The target is 6-carboxy-5,6,7,8-tetrahydropterin synthase from Planctomycetota. Its site is a patch of helices and adjoining loops, where acidic side chains lie among small nonpolar surfaces.

Target sequence: MFTITVQSTFSAAHALSIAGQKETLHGHDFVTTVEIQGDRLDQDGLVCDFHTAKAALEAILDEFNNSNLNEIGPFNQPAGGINPTAENIAKYIYSEMHSRLDAALEPHAKVTAVSVTESPGCATTYRP

Starting binder, a nanobody: QVQLVESGGGLVQPGGSLRLSCVASGFSESTEAPIYMGWFRQAPGKEREGLSRIGLTRYGRTSYSDSVKGRFTISRDNAKNTVYLQMNSLKPEDTAVYYCARAVRNIVTGKKELYWGQGTQVTVSS

The two are predicted to dock like this:
């Protein structure tokens, strides 16, 4: 089994609602790591091309970079947004990476995890 | 071949409305990772001005310049690779050539690249 990873960073602000109380808006440099795993290599000897995986990740993160997460989707939905926690960020990024890469990776490989580090020592990993 | 084709421009009276369309074709996710599409305009003797953009992720962040916020609405139809600009309450100062743009990340270089349509004329005059 082979695992490849790609990583990129985005800077954004958020204000979480916890126990009915909204905290003060504050910023982080979020570090995002995507894992892709496969048992077999493709005809070029790859699980996935690093450039392809990294470009997909960075295109997703470009929507978040230099933004207030509370003001953008999926966190600002008209019927009530999702709290922009590291957990929900990781799950969203997984869904977007899966959508972009799944056709190229199946059946020999898949996106298996997304990790979001909010600050040193504080990370969340989403595994579907 | 990569193309962006605008349509829907024309002559309209002050206070009127127009809906612009931009169809994207020839883009491949095997060579480019899409970021956003957007609208710019250029009036005679002025620099090109960004008006609005919509992200190409599932939820698609929209943003607007102050000059058009509240009057213009950007939207997209994913099935048709089309982005729209609904322009309401048009004023003579909205007279310009309107350009569609598409931003991508080049997979080989990792750099952002911006592609432009050829533009469609909008004239607001009585």
């Amino acid at each position: 089994m082979f695992t490849i990873t790609v990583q990129s960073t985005f800077s954004a602000a958020h204000a979480l609602s916890i126990a009915g109380q909204k905290e003060t808006l504050h910023g982080h440099d979020f570090v995002t790591t995507v894992e892709i795993q496969g048992d077999r290599l493709d005809q070029d000897g790859l699980v996935c091309d690093f450039h392809t995986a990294k470009a997909a990740l960075e295109a997703i993160l470009d929507e978040f970079n230099n933004s207030n997460l509370n003001e953008i989707g999926p966190f600002n939905q008209p019927a009530g947004g999702i709290n922009p926690t590291a957990e929900n960020i990781a799950k969203y990024i997984y869904s977007e990476m899966h959508s972009r890469l799944d056709a190229a990776l199946e059946p020999h490989a898949k996106v298996t995890a997304v990790s979001v580090t909010e600050s040193p020592g504080c990370a969340t990993t989403y595994r579907p | 071949q990569v193309q962006l084709v605008e349509s829907g421009g024309g002559l309209v009276q002050p206070g009127g409305s127009l809906r612009l369309s931009c169809v994207a074709s020839g883009f491949s996710e095997s060579t480019e990772a899409p970021i956003y599409m957007g609208w710019f305009r250029q009036a005679p003797g002025k620099e090109r001005e960004g008006l609005s953009r919509i992200g190409l992720t599932r939820y698609g962040r929209t943003s607007y310049s102050d000059s058009v916020k509240g009057r213009f609405t950007i939207s997209r139809d994913n099935a048709k690779n089309t982005v729209y600009l609904q322009m309401n309450s048009l004023k003579p100062e909205d007279t310009a050539v309107y350009y569609c743009a598409r931003a991508v990340r080049n997979i080989v270089t990792g750099k952002k690249e911006l592609y432009w349509g050829q533009g469609t004329q909008v004239t607001v005059s009585s």

All structures here are modelled, so every binding effect is a prediction rather than a measurement. Numbering runs sequentially along each chain and follows no antibody scheme. Changes are always in the binder, and each variant is built on and compared with the baseline, the best design so far.

Ile35 in CDR1 rests against target Ala59 and Asp62, while binder Thr57 in CDR2 hydrogen-bonds to target Glu63 and Tyr92. Is a variant with Ile35 to Met and Thr57 to Lys worse than the baseline? Yes, it is predicted to be far worse. No reliable pose emerges, and this variant cannot separate the two changes.

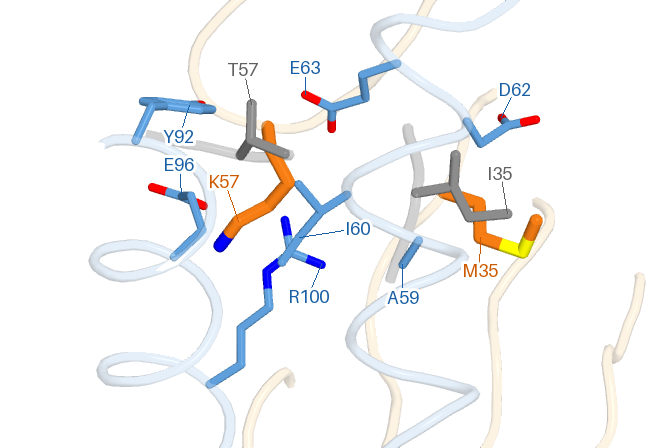
Ile35 to Met and Thr57 to Lys, with old side chains gray, new ones orange, and target residues including Ala59, Asp62 and Glu63 blue. Only one of the repeated predictions is pictured each time, with dashes for its possible hydrogen bonds; the discussion ignores those that don't recur across predictions.

Does Thr57 to Lys alone, replacing that partner of target Glu63 and Tyr92, tighten or loosen the complex? It greatly loosens the modelled complex. Lysine's placement is uncertain, but its charge probably cannot substitute for threonine's short, well-positioned hydroxyl.

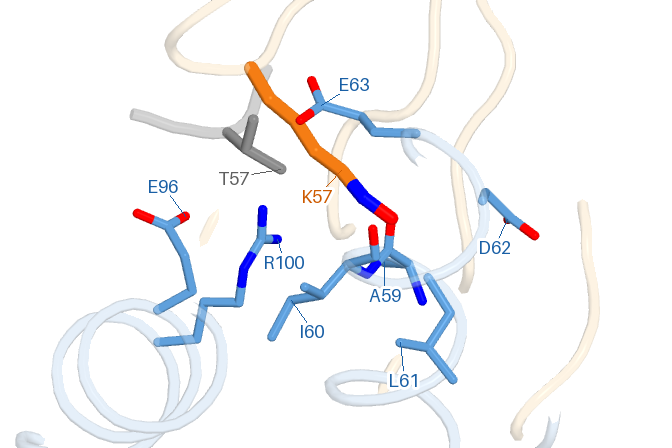
Thr57 to Lys near target Glu63 and Glu96.

Pro34 in CDR1 hydrogen-bonds through its backbone to target Arg100. How does Pro34 to Arg affect recognition? Predicted recognition suffers badly, leaving no dependable contacts. Proline's ring may hold the backbone in position for that bond.

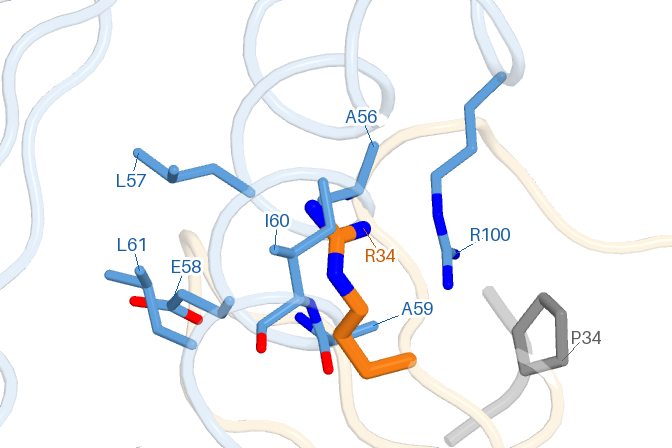
Pro34 to Arg, overlaid on the earlier pose, near target Ala59 and Arg100.

Gly55 in CDR2 grazes target Glu63. Binder Arg105 in CDR3 lies against target Glu58 and Ala59 and forms salt bridges with Glu58 and Asp62. How does a variant with Gly55 to Ala and Arg105 to Thr bind? It is predicted to bind far more weakly, in no clear orientation. Losing the positive charge is a plausible cause, though neither change is isolated.

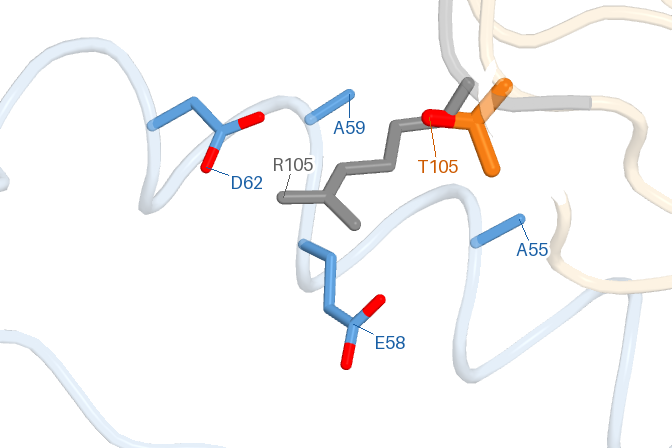
Arg105 to Thr near target Glu58, Ala59 and Asp62.

Ala33 in CDR1 sits against target Ala55. What happens with Ala33 to Gly? Predicted binding decreases, and the pose becomes uncertain. Removing the methyl group probably costs a small nonpolar contact and makes the loop more flexible.

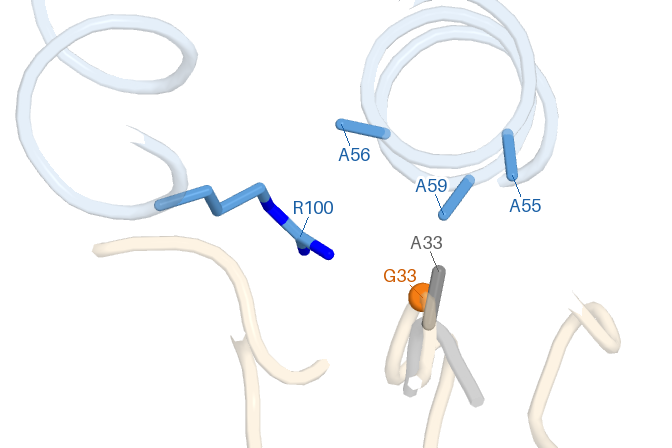
Ala33 to Gly near target Ala55 and Ala56.

Tyr59 in CDR2 covers target Gly73, Pro74 and Tyr92. Which way does Tyr59 to Val move binding? The prediction moves downward. The new contacts are unresolved, but valine is probably too short to span the surface that a ring covers.

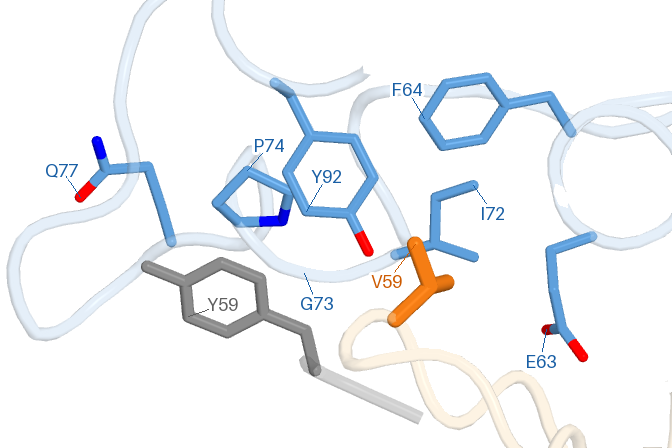
Tyr59 to Val near target Gly73, Pro74 and Tyr92.

In CDR2, Gly60 brushes target Glu63, while binder Arg61 bonds to that glutamate through its backbone and leans on target Ile72. Is a variant with Gly60 to Tyr and Arg61 to Pro worse than the baseline? Yes, it is computed to be much worse, with no settled pose. Either change could distort the loop, since glycine permits unusual backbone angles and proline lacks an amide hydrogen.

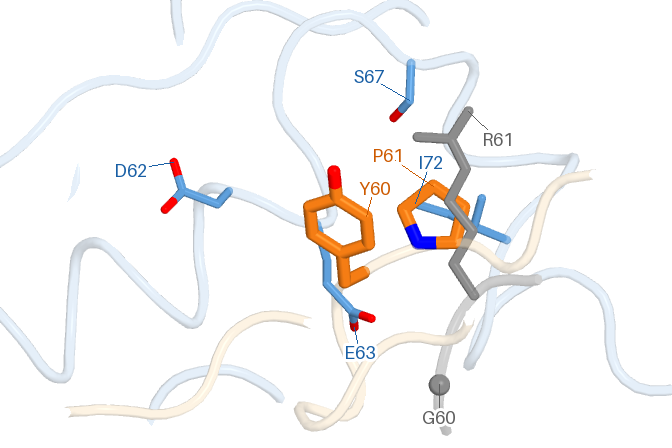
Gly60 to Tyr and Arg61 to Pro, overlaid on the earlier pose, near target Glu63 and Ile72.

Does Pro34 to Leu, at the backbone link to target Arg100, tighten or loosen the complex? It loosens the modelled complex, though less than arginine does. The geometry is unclear, but nonpolar character alone seems a poor substitute for proline's rigidity.

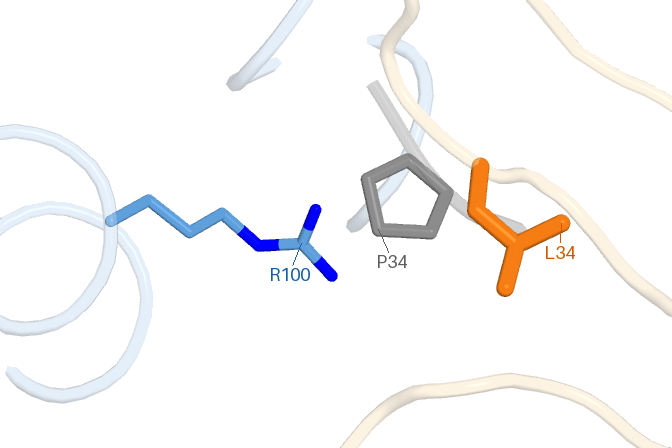
Pro34 to Leu near target Arg100.

Glu29 in CDR1 makes only glancing contact with target Arg100. How does Glu29 to Ile affect recognition? Predicted recognition suffers, and no trustworthy pose results. So faint a contact explains little, although longer-range charge attraction may be lost.

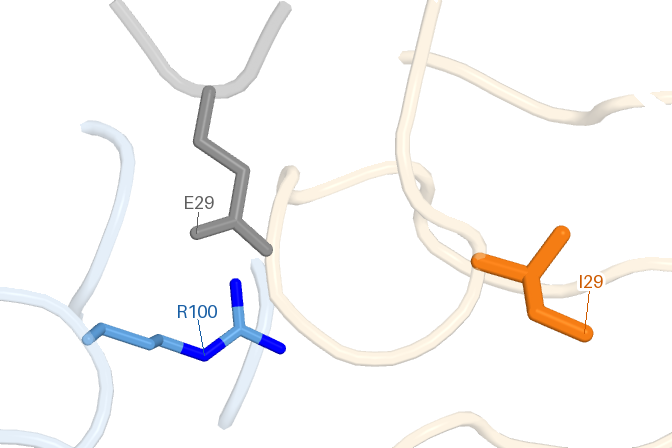
Glu29 to Ile, overlaid on the earlier pose, near target Arg100.

Ile107 in CDR3 nestles against target His51, Thr52 and Ala55. How does the Ile107 to Leu variant bind? It is predicted to bind far more weakly than the baseline and cannot be placed reliably. The two side chains are isomers, which suggests that the position of the branch matters here.

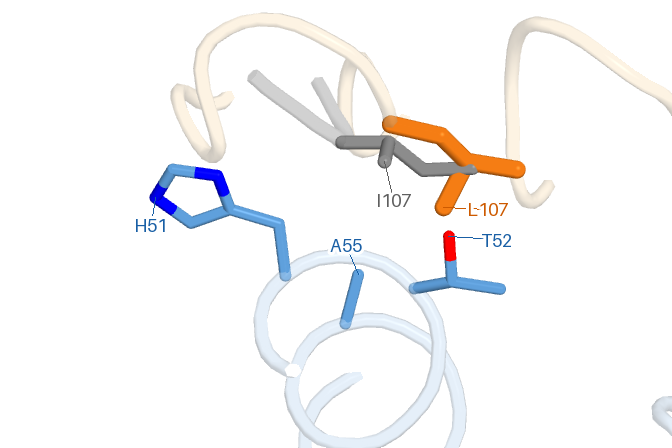
Ile107 to Leu near target His51, Thr52 and Ala55.

Gly55 only just reaches target Glu63. What happens with Gly55 to Lys? Predicted binding falls sharply, with no convincing arrangement on the target. Despite the nearby acids, a long, flexible cation may fit poorly in this spot.

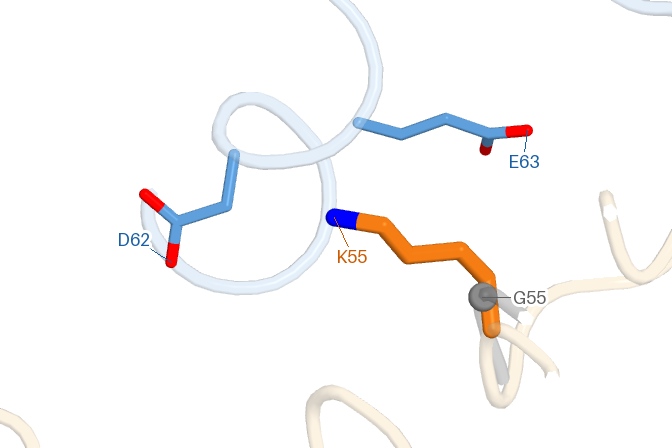
Gly55 to Lys near target Asp62 and Glu63.

Arg105 pairs with target Glu58 and Asp62 and touches target Ala59. Which way does Arg105 to Lys move binding? The prediction moves upward, and this variant becomes the baseline. Lys105 keeps the salt bridge to target Glu58 and rests on Ala55, giving up Ala59 and Asp62. Binder Arg53 now pairs with target Asp62, the backbone of binder Leu56 bonds to target Glu63, and binder Thr57 meets target Ile60, although binder Ile107 loses target Ala55. The slimmer cation may let CDR2 settle closer while preserving a useful charge.

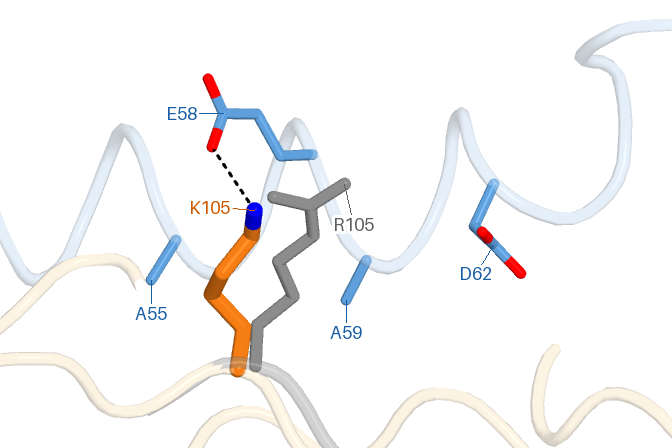
Arg105 to Lys near target Ala55, Glu58 and Asp62.

Pro34 still makes its backbone bond to target Arg100. Is the Pro34 to Asn variant worse than the baseline? Yes, it is predicted to be far worse, with its pose undetermined. Charged, nonpolar and neutral polar replacements all lose ground, pointing to proline's backbone constraint as the likely need.

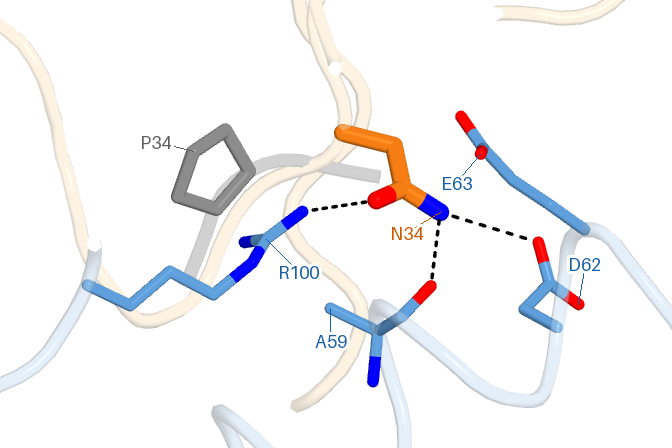
Pro34 to Asn near target Ala59 and Arg100.

Gly60 lightly touches target Glu63. Does Gly60 to Asp tighten or loosen the complex? It loosens the modelled complex severely. No firm contacts can be assigned, but aspartate may both strain the loop and repel the glutamate.

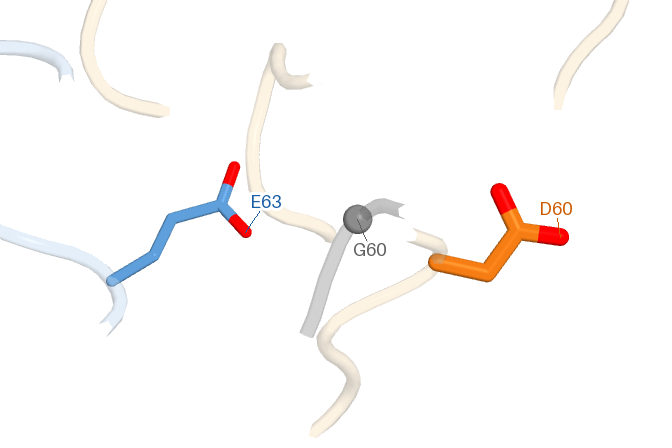
Gly60 to Asp, overlaid on the earlier pose, near target Glu63.

In this baseline, Thr57 hydrogen-bonds to target Glu63 and Tyr92 and also touches Ile60 and Glu96. Binder Arg61 bonds to target Glu63 and the Asn65 backbone and lies against Ile72. How do Thr57 to Tyr and Arg61 to Gln together affect recognition? Predicted recognition suffers greatly, and the binder finds no clear seat. Tyrosine may be too bulky for threonine's niche, but either change could be responsible.

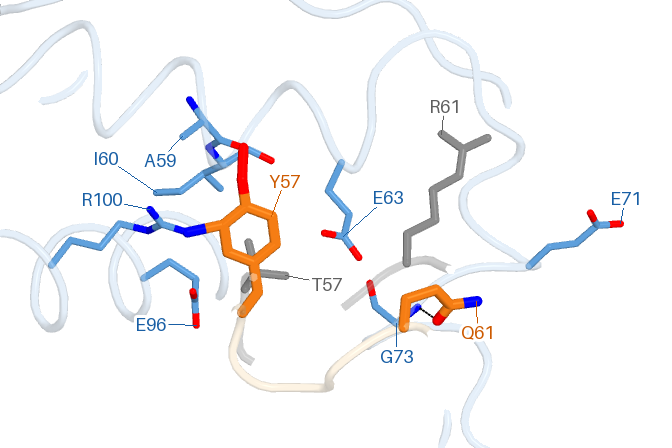
Thr57 to Tyr and Arg61 to Gln near target Ile60, Glu63 and Glu96.

Tyr59 now lies across target Gly73, Pro74, Gln77 and Tyr92, while binder Val108 in CDR3 has no lasting target contact. How does a variant with Tyr59 to Phe and Val108 to Arg bind? It is predicted to bind more tightly, and both changes join Lys105 in the baseline. Phe59 keeps the same partners, so the hydroxyl appears dispensable. Arg108 forms a salt bridge with target Asp49 and rests on His51, and binder Arg58 gains contact with target Tyr92. The added charge pair may explain the gain, but neither change is tested alone.

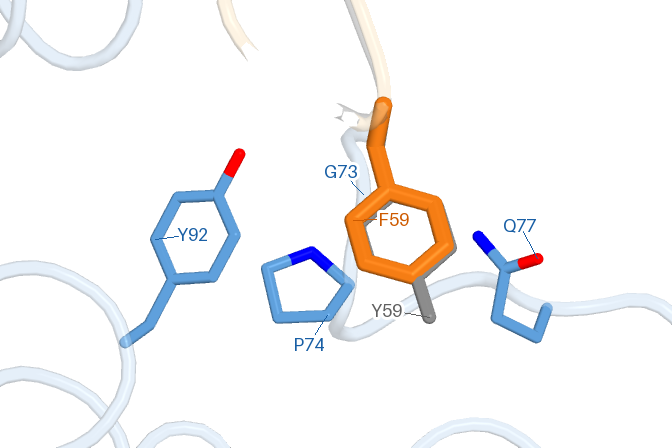
Tyr59 to Phe near target Gly73, Pro74, Gln77 and Tyr92.

Gly55 still just skims target Glu63. What happens with Gly55 to His? Predicted binding increases, and the change is kept. His55 hydrogen-bonds to target Asp62 and lies against Glu63. The backbones of binder Leu56 and Gly60 gain bonds to target Arg100 and Glu63, respectively. Binder Lys112 takes over from binder Arg53 in pairing with target Asp62, while binder Thr57 loses touch with target Ile60 and Glu96. A compact polar ring may fit where lysine does not, though the two are tested on different baselines.

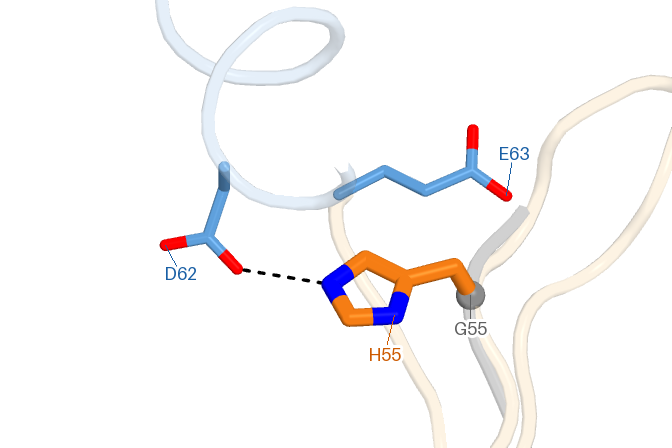
Gly55 to His near target Asp62 and Glu63.

The best design overall carries Gly55 to His, Tyr59 to Phe, Arg105 to Lys and Val108 to Arg. It is predicted to bind far better than the start, with a confidently modelled interface.

Final sequence: QVQLVESGGGLVQPGGSLRLSCVASGFSESTEAPIYMGWFRQAPGKEREGLSRIHLTRFGRTSYSDSVKGRFTISRDNAKNTVYLQMNSLKPEDTAVYYCARAVKNIRTGKKELYWGQGTQVTVSS

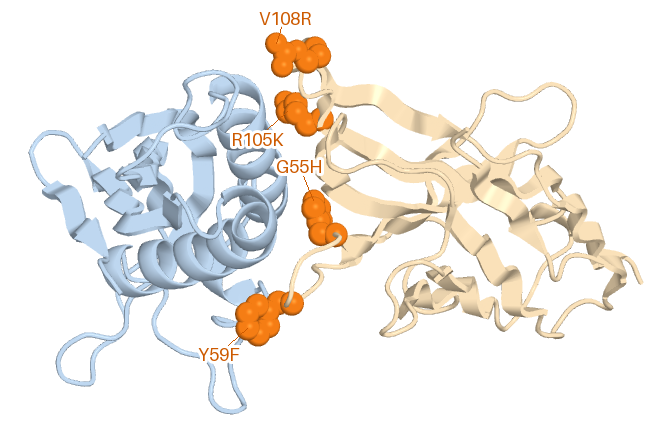
The whole final complex, with the target pale blue, the binder pale orange, and side chains that differ from the start as orange spheres.

The predictions favor a binder that meets this target's acids with precisely placed partners. In CDR2, that means a small hydroxyl side chain at 57 for target Glu63 and Tyr92, histidine at 55 for target Asp62, and backbone bonds from binder Gly60 and Arg61 to target Glu63. An aromatic ring at 59 covers target Gly73, Pro74 and Tyr92. In CDR3, Lys105, Arg108 and Lys112 pair with target Glu58, Asp49 and Asp62, respectively, while position 107 favors isoleucine's particular shape. CDR1 does best keeping Glu29, Ala33 and the rigid Pro34.

The predictions argue against lysine at 55 or 57, aspartate at 60, valine at 59, leucine at 107, and replacing the proline at 34. Even on this acidic surface, positive charge appears to help only where the side chain also fits.